# Reshaping a minibinder for the ribonuclease P protein

The target is the ribonuclease P protein component from Actinomycetes.

Target sequence: MRRSADFQQTVRRGARGGRDTLVVHLTTSTDPGPPVVGLVVSRAVGNAVTRNRVKRRLRALVTARLGDVPDGSLLVVRAQPAAARSSSGELGRDLDRALTTARRRLTGRDEHRAPA

Starting minibinder: QNYGEPVEVDLTGVESPEEAVEKAREKAGGRANVVYFGTPEPEEDSEEALERFFEYLEAIREYRRELAAQ

In silico complex, binder last:
Amino acid sequence: MRRSADFQQTVRRGARGGRDTLVVHLTTSTDPGPPVVGLVVSRAVGNAVTRNRVKRRLRALVTARLGDVPDGSLLVVRAQPAAARSSSGELGRDLDRALTTARRRLTGRDEHRAPA
Amino acid sequence: QNYGEPVEVDLTGVESPEEAVEKAREKAGGRANVVYFGTPEPEEDSEEALERFFEYLEAIREYRRELAAQ
Repeated sequence: MRRSADFQQTVRRGARGGRDTLVVHLTTSTDPGPPVVGLVVSRAVGNAVTRNRVKRRLRALVTARLGDVPDGSLLVVRAQPAAARSSSGELGRDLDRALTTARRRLTGRDEHRAPA
Repeated sequence: QNYGEPVEVDLTGVESPEEAVEKAREKAGGRANVVYFGTPEPEEDSEEALERFFEYLEAIREYRRELAAQ
């Protein structure tokens, strides 16, 4: 039986950034190589045509932003149902803001500060 | 940063980390300096599905690390 605390810690090691059209989960490592990206577009987003369109858009948007993703990272971008109705511009803005939030939270989790 | 052309790996229906790595190997052709995209399509967006997809991506990253060590 796996320990509950170990499981929850593994699930929550990633830093989360949520927006209307998508949620990102970002974890890092000391691995010097390029990031590995997961695009999760569940059936709640729409039919196969819609899901493929959202996946293609998210792939292009992430590829253009790989400079914002730390080396060695695992990045998961989860489409929300609203992504089906959003422009690439809206998805891109949400991705930028979500990545910024996740990166900030990841830095804050690694930086332990005494209260000022 | 230029990592070379991204490699897309379709993780739809993948049931194990080993299967995820096999699909990545088929697409990458032995290249270590590429970005791997996994595109899972779970029936439901859940914590269990998310954990499973992280596990698959971790396995792919380990495979890439092994390639880079060669």

All structures and binding effects described here come from computed predictions, not measurements.

## The strand and its neighboring loop

The first variant makes two swaps, Phe37Glu and Phe53His, in the starting design, which serves as the template until a better one replaces it. Phe37, on the binder's second strand, lies against target Val37, Leu39, Arg59 and Val62, while Phe53, on its second helix, touches target Val40. Per the model, the pair probably impairs recognition of the target. His53 still reaches Val40, but Glu37 trades the ring's broad contact for a salt bridge to Arg59. Lost nonpolar packing is a plausible cause, though either swap could contribute.

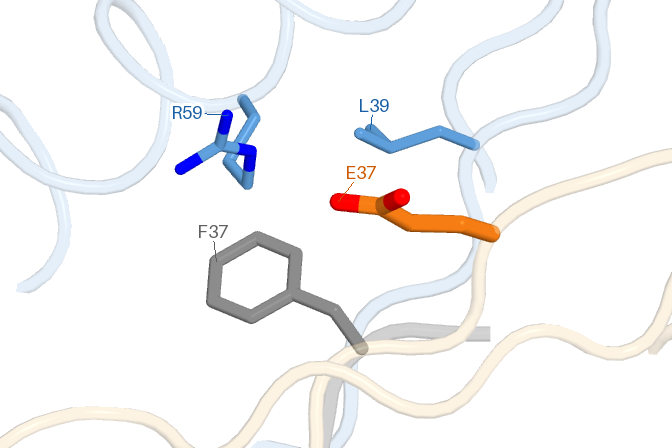
Phe37Glu near target Leu39 and Arg59, with the old binder laid onto the new pose, the old side chain gray, the new one orange and target residues blue. Here and below, any dashes link polar atoms that lie close in one sampled model; the description keeps to bonds found in a majority of the models.

Next come Glu43Asp and Ile60Val. In the template, loop residue Glu43 only grazes target Arg43, and helix residue Ile60 just brushes target Val36. Predicted binding by this variant resembles that of the template, so neither swap is kept. Asp43 settles against Arg43, Val60 has no lasting partner, and the salt bridge from binder Asp43's neighbor Glu41 to target Arg51 disappears. Both swaps preserve the character of side chains that were scarcely engaged, which may be why little changes.

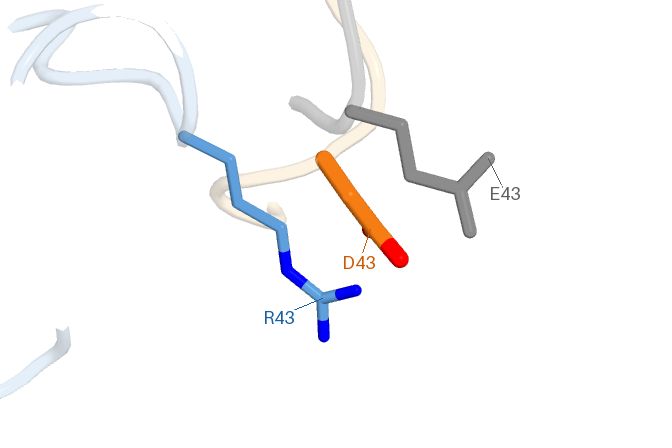
Glu43Asp beside target Arg43.

## The helix face

Leu50Asn and Arg61Trp both fall on the binder's second helix. Leu50 rests on target His25 and Arg78, while Arg61 lies along target Val36 and Leu74 and hydrogen-bonds to the backbone of target Gly72. Set against the template, this variant is a weaker binder in the prediction. Asn50 hydrogen-bonds to Arg78 but leaves His25. Trp61 keeps the Gly72 bond and meets target Phe7, Ser29 and Val36, while binder Leu57 loses Val36. The bulky indole may crowd its neighbor, or asparagine may replace leucine's packing poorly.

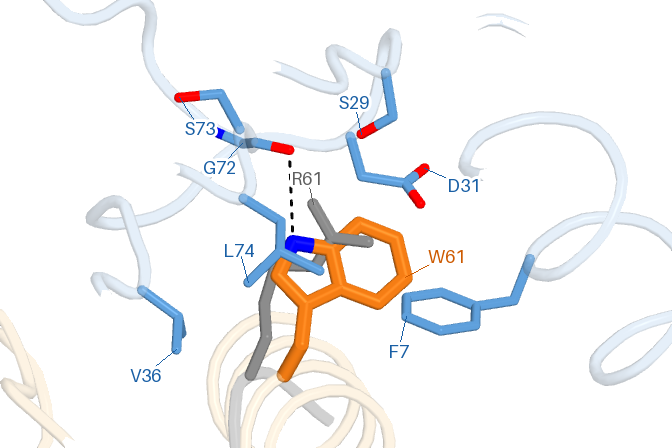
Arg61Trp among target Phe7, Ser29, Val36, Gly72 and Leu74.

Leu50Phe with Phe54Ile effectively moves an aromatic ring one turn along the helix. Leu50 touches target His25 and Arg78, and Phe54 covers target His25, Thr27, Leu74 and Val76. The variant is likely to bind the target about as well as the template, which stays in place. Phe50 adds contacts with target Val40 and Val76, whereas Ile54 retains only His25. A salt bridge forms from binder Glu47 to target Arg78, and the one from binder Glu41 to target Arg51 goes. Gains and losses may simply cancel.

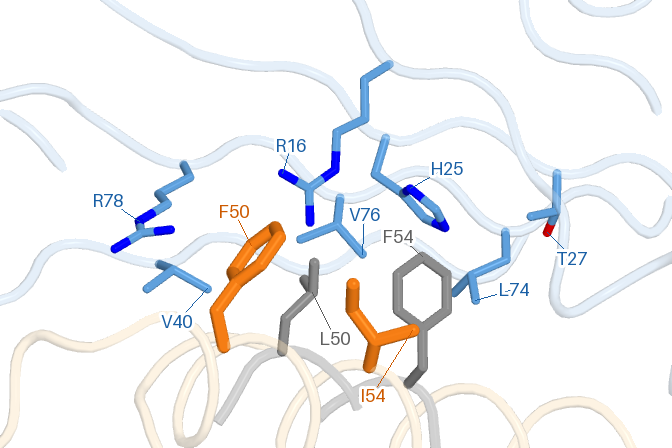
Leu50Phe and Phe54Ile with target His25, Thr27, Val40, Leu74, Val76 and Arg78.

Phe54His alone puts a smaller, more polar ring where phenylalanine spans target His25, Thr27, Leu74 and Val76. The sequence containing it is predicted to bind with essentially unchanged tightness, and it is not carried forward. His54 touches only Leu74. Shedding so much contact without a clear cost suggests that Phe54 contributes less than its footprint implies.

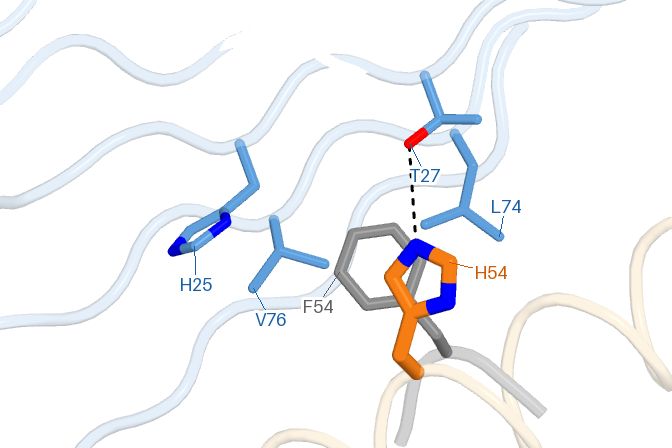
Phe54His facing target His25, Thr27, Leu74 and Val76.

## The paired strand and the helix beside it

Phe37Asp and Arg61Glu introduce two acids. Phe37 occupies the target patch formed by Val37, Leu39, Arg59 and Val62, and Arg61 contacts target Val36, Leu74 and Gly72. Per the model, these swaps probably impair recognition. The binder shifts on the target: Asp37 pairs with target Lys55, and Glu61 hydrogen-bonds to target Ser29 instead of Gly72. A short, charged aspartate is a poor cover for nonpolar surface, and a carboxylate cannot donate a hydrogen bond to a backbone carbonyl, so both swaps may be costly.

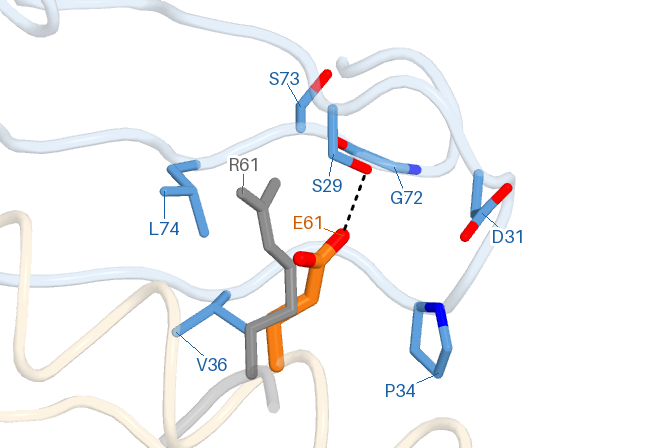
Arg61Glu with target Ser29, Asp31, Val36, Gly72 and Leu74.

Pro40Leu and Glu41Asp sit where the binder's second strand runs into a loop. Pro40 leans on target Val40, and Glu41 forms a salt bridge with target Arg51. Predicted binding by this variant surpasses that of the template, and it becomes the new template.

Leu40 keeps the Val40 contact and makes backbone hydrogen bonds with target Leu39 and Val41. Proline has no backbone NH to donate, so replacing it plausibly lets the pairing between binder and target strands run farther. Asp41 keeps the salt bridge and also nestles against Arg51, while binder Glu43 pairs with target Arg43 and binder Phe53 reaches Leu39. Because the swaps arrive together, neither can take sole credit.

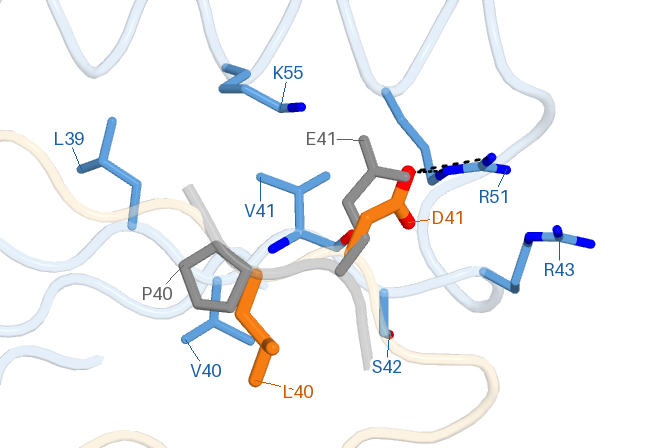
Pro40Leu and Glu41Asp along target Leu39 through Arg43, with Arg51 and Lys55.

On this template, Phe37Tyr is combined with Leu57Thr. Phe37 sits on its usual patch around target Leu39 and Val62, and Leu57 fits against target Val36, Gly38 and Leu74. Set against the template, the variant is predicted to be a far weaker binder. Tyr37 preserves the ring's contacts and adds hydrogen bonding to target Thr63, but Thr57 holds only Val36. Glycine has no side chain, so leucine may be filling a hollow over Gly38 that threonine leaves open. A cost for burying the tyrosine hydroxyl is also possible.

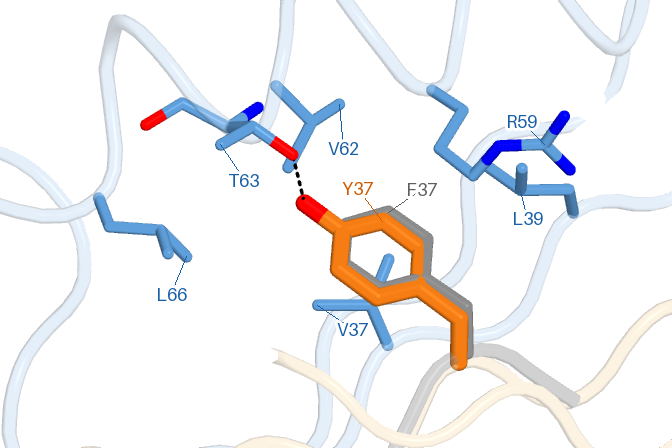
Phe37Tyr among target Val37, Leu39, Arg59, Val62, Thr63 and Leu66.

Arg61Ser, made on its own, shortens a side chain that lies across target Val36 and bonds to the backbone of target Gly72. This variant is expected to bind less avidly than the template. Ser61 finds hydrogen bonds to target Ser29 and Asp31 but gives up both earlier partners. The new polar contacts apparently do not replace what arginine offers: a long stem for packing and a tip that reaches the target backbone.

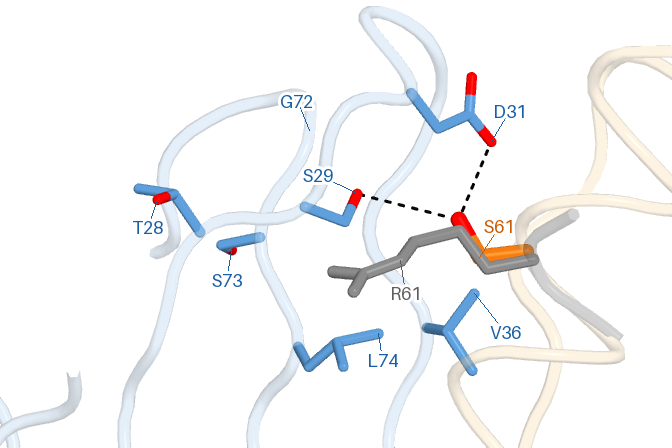
Arg61Ser near target Ser29, Asp31, Val36 and Gly72.

## Along the helix and out to the loops

Leu50Phe returns, this time with Phe54Leu. In the current template, Leu50 touches target Arg78, and Phe54 meets target Arg13, His25, Leu74 and Val76. The sequence containing both swaps is computed to bind more loosely. Phe50 spreads onto target Val40 and Val76, while Leu54 contacts only target Phe7. The binder's loop also lets go of target Arg43, losing a backbone hydrogen bond from Pro42 and the salt bridge from Glu43. That indirect loss may matter as much as the local repacking.

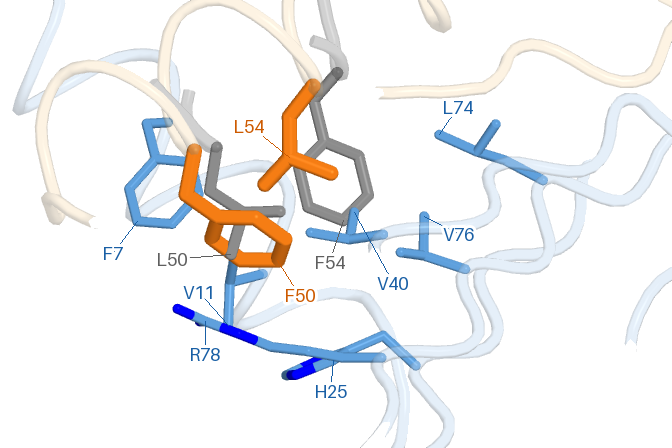
Leu50Phe and Phe54Leu with target Phe7, His25, Val40, Leu74, Val76 and Arg78.

Tyr3Glu and Arg65Val lie near opposite ends of the binder. Tyr3 rests by target Gly33 and Pro34 and hydrogen-bonds to target Asp71, while Arg65 skims target Asp31. Per the model, the swaps probably leave recognition intact, and the template is unchanged. Glu3 makes no persistent contact, Val65 touches Asp31, and binder Arg61 gains a salt bridge to that same aspartate. Either the tyrosine contributes little or the new contacts make up for it.

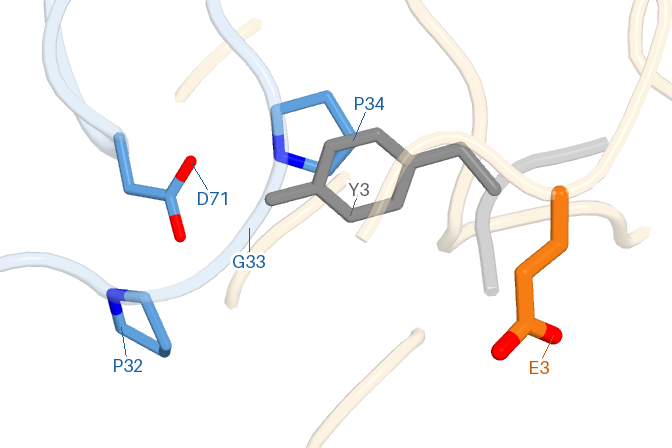
Tyr3Glu beside target Pro32, Gly33, Pro34 and Asp71.

Leu57Ile and Arg61Thr alter adjacent turns of the helix. Leu57 contacts target Val36, Gly38 and Leu74, and Arg61 engages target Val36 and Gly72. Modelled binding by this variant trails that of the template by a wide margin. Ile57 retains only Val36, and Thr61 hardly reaches the target, leaving the Gly72 bond unmade. Both new side chains branch close to the backbone, a shape that helices tend to disfavor and that may fit this surface poorly.

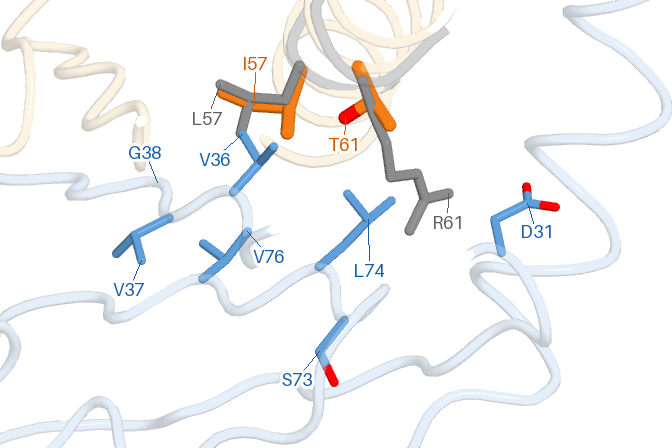
Leu57Ile and Arg61Thr opposite target Val36, Val37, Gly38, Leu74 and Val76.

Phe53Leu replaces a ring that now covers target Gly38, Leu39, Val40 and Val76. The variant is likely to bind about as well as the template and is not adopted. Leu53 keeps Gly38 and Val76, and binder Leu50 picks up target Arg13 and His25. A smaller nonpolar side chain seems sufficient here, perhaps helped by that neighboring adjustment.

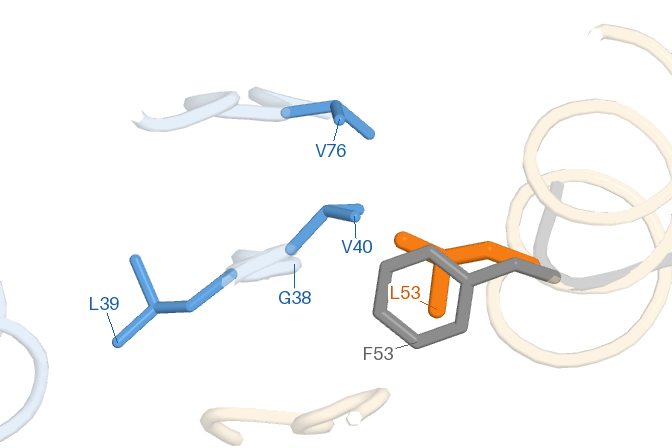
Phe53Leu over target Gly38, Leu39, Val40 and Val76.

Glu44Arg reverses the charge of a binder loop residue that has only glancing contact with target Ser42. The sequence containing it is predicted to bind with much the same tightness, so the template stands. Arg44 is just as loosely associated with Ser42. With no charged partner engaged by either side chain, the sign of the charge probably matters little.

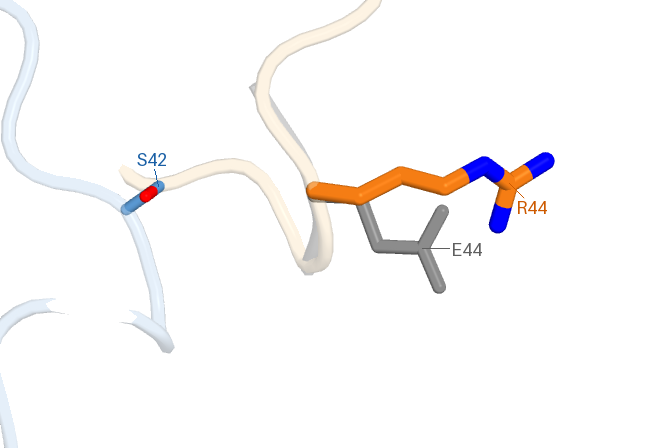
Glu44Arg next to target Ser42.

## Across the strands and the middle of the helix

Val34Leu comes paired with Gly38Tyr. Binder Val34 scarcely meets target Pro34, while binder Gly38 makes backbone hydrogen bonds with target Val37 and Leu39. The resulting sequence binds more loosely in the prediction. Tyr38 keeps those bonds and adds contact with target Val36, and Leu34 remains marginal. However, binder Leu40, Leu57 and Arg64 lose their packing against target Val40, Gly38 and Pro34, respectively. The large ring may be pushing nearby side chains out of place, although its effect is not isolated.

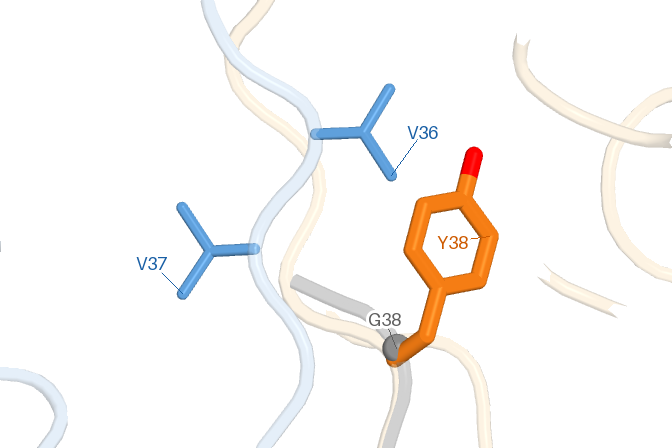
Gly38Tyr alongside target Val36 and Val37.

Thr12Asn is tried together with Phe54Ile. Thr12 sits in a binder loop with no stable target contact, and Phe54 touches target Arg13, His25, Leu74 and Val76. Per the model, this pair probably enhances recognition of the target, and both swaps enter the template. The contacts do not explain the gain: Asn12 has no steady partner either, and Ile54 only grazes Leu74 and Val76. Phe54Ile gave no clear benefit alongside Leu50Phe, so it cannot be assumed to be the cause.

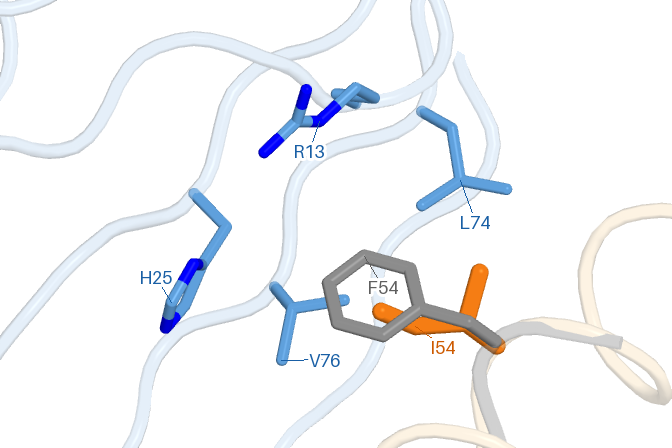
Phe54Ile near target Arg13, His25, Leu74 and Val76.

Glu8Ile changes a residue on the binder's first strand that forms a salt bridge with target Arg59. Computed binding by this variant surpasses that of the template, and the swap is carried forward. Ile8 lies against Arg59, while binder Tyr3 gains target Leu66 and binder Arg65 loses target Asp31. Arginine has a hydrocarbon stem as well as a charged tip, and this one already touches binder Phe37. Isoleucine may extend that nonpolar cluster, which could be worth more than a salt bridge competing with water.

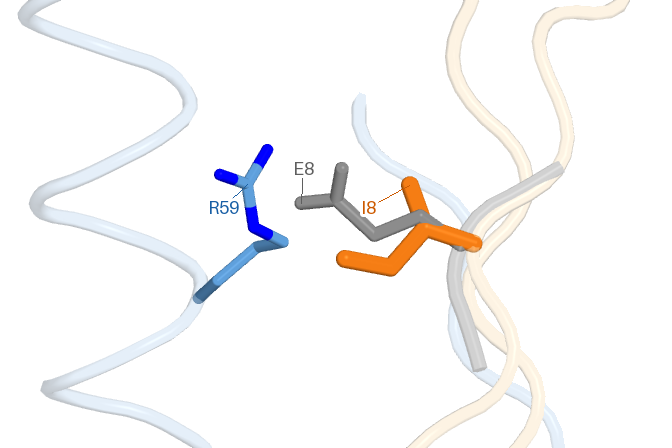
Glu8Ile beside target Arg59.

Phe37Tyr now appears with Leu57His. Phe37 still covers target Val37, Leu39, Arg59 and Val62, and Leu57 still meets target Val36, Gly38 and Leu74. Set against the template, the variant is a far weaker binder in the model. Both new residues keep those partners and even add hydrogen bonds, Tyr37 to target Arg59 and Thr63, and His57 to the backbone of target Val37. The contacts alone offer little explanation. Polar groups must shed water to enter a nonpolar site, and the new bonds may not repay that cost.

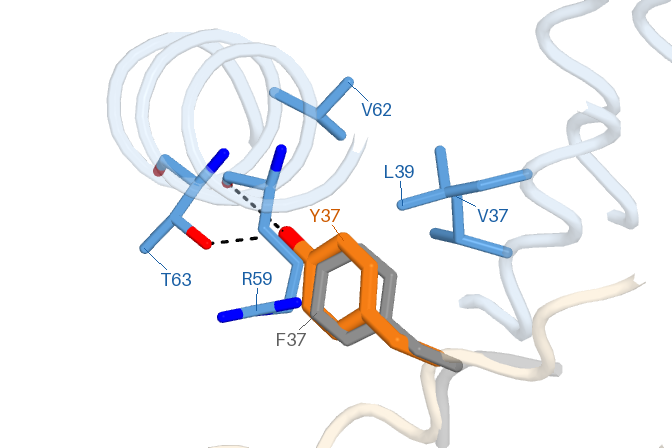
Phe37Tyr with target Val37, Leu39, Arg59, Val62 and Thr63.

Leu57Ile on its own changes the shape, but not the size, of the side chain facing target Val36, Gly38 and Leu74. The variant is expected to bind less avidly than the template, so leucine stays. Ile57 touches the same residues, while elsewhere binder Tyr3 loses target Leu66 and new contacts appear, including a salt bridge from binder Glu51 to target Arg12. No obvious gap accounts for the result, but isoleucine's branching may suit the helix or the surface less well.

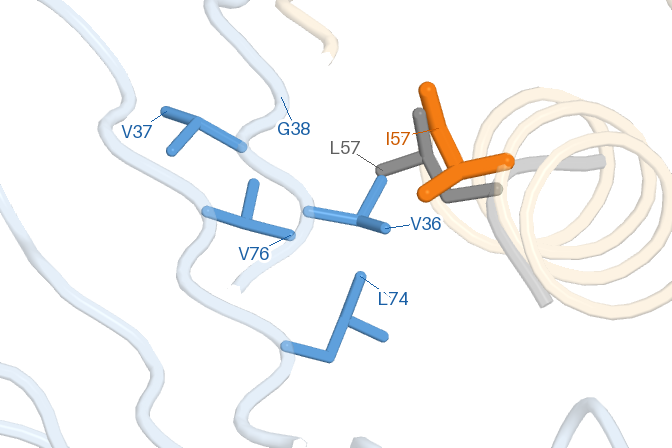
Leu57Ile opposite target Val36, Val37, Gly38, Leu74 and Val76.

## The whole interface

The best design carries Glu8Ile, Thr12Asn, Pro40Leu, Glu41Asp and Phe54Ile. It is predicted to bind far better than the starting design, and its interface is modelled with confidence.

Final minibinder: QNYGEPVIVDLNGVESPEEAVEKAREKAGGRANVVYFGTLDPEEDSEEALERFIEYLEAIREYRRELAAQ

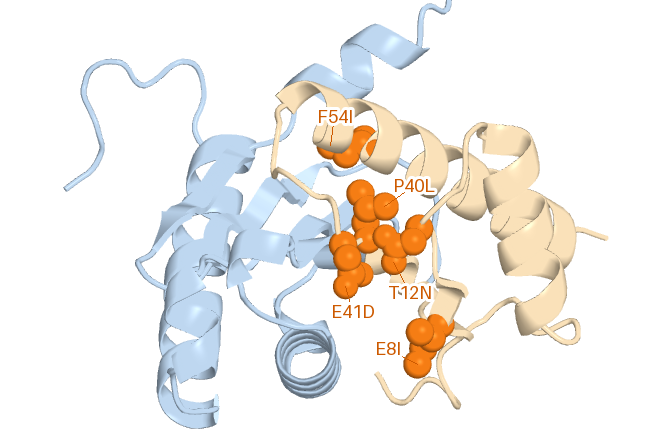
The final complex, with the target pale blue, the binder pale orange and side chains that differ from the start as orange spheres.

The predictions favor a binder strand that pairs with the target backbone from Val37 to Val41, through binder positions 36, 38 and 40. The preferred version has glycine at 38 and leucine rather than proline at 40. Beside this pairing, binder Phe37 covers target Val37, Leu39, Arg59 and Val62, and a nonpolar isoleucine at position 8 joins it against Arg59. In the following loop, the favored design places acids at 41, 43 and 45, opposite target Arg51 and Lys55, Arg43, and Arg78, respectively.

On the binder's helix, the predictions favor leucine specifically at 57, over target Val36, Gly38 and Leu74, and arginine at 61, where it reaches the backbone of target Gly72. Binder position 53 accepts phenylalanine or leucine, and 54 does not need an aromatic ring, although results there vary with the replacement and its accompanying swap. Binder positions 3, 44, 60 and 65 tolerate the changes tried.

The predictions argue against shortening binder Arg61 to serine or exchanging Leu57 for isoleucine. Less directly, since the evidence comes from paired swaps, they also disfavor acids or tyrosine at binder position 37, bulk at 38 and polar side chains at 57, even where these bring extra hydrogen bonds.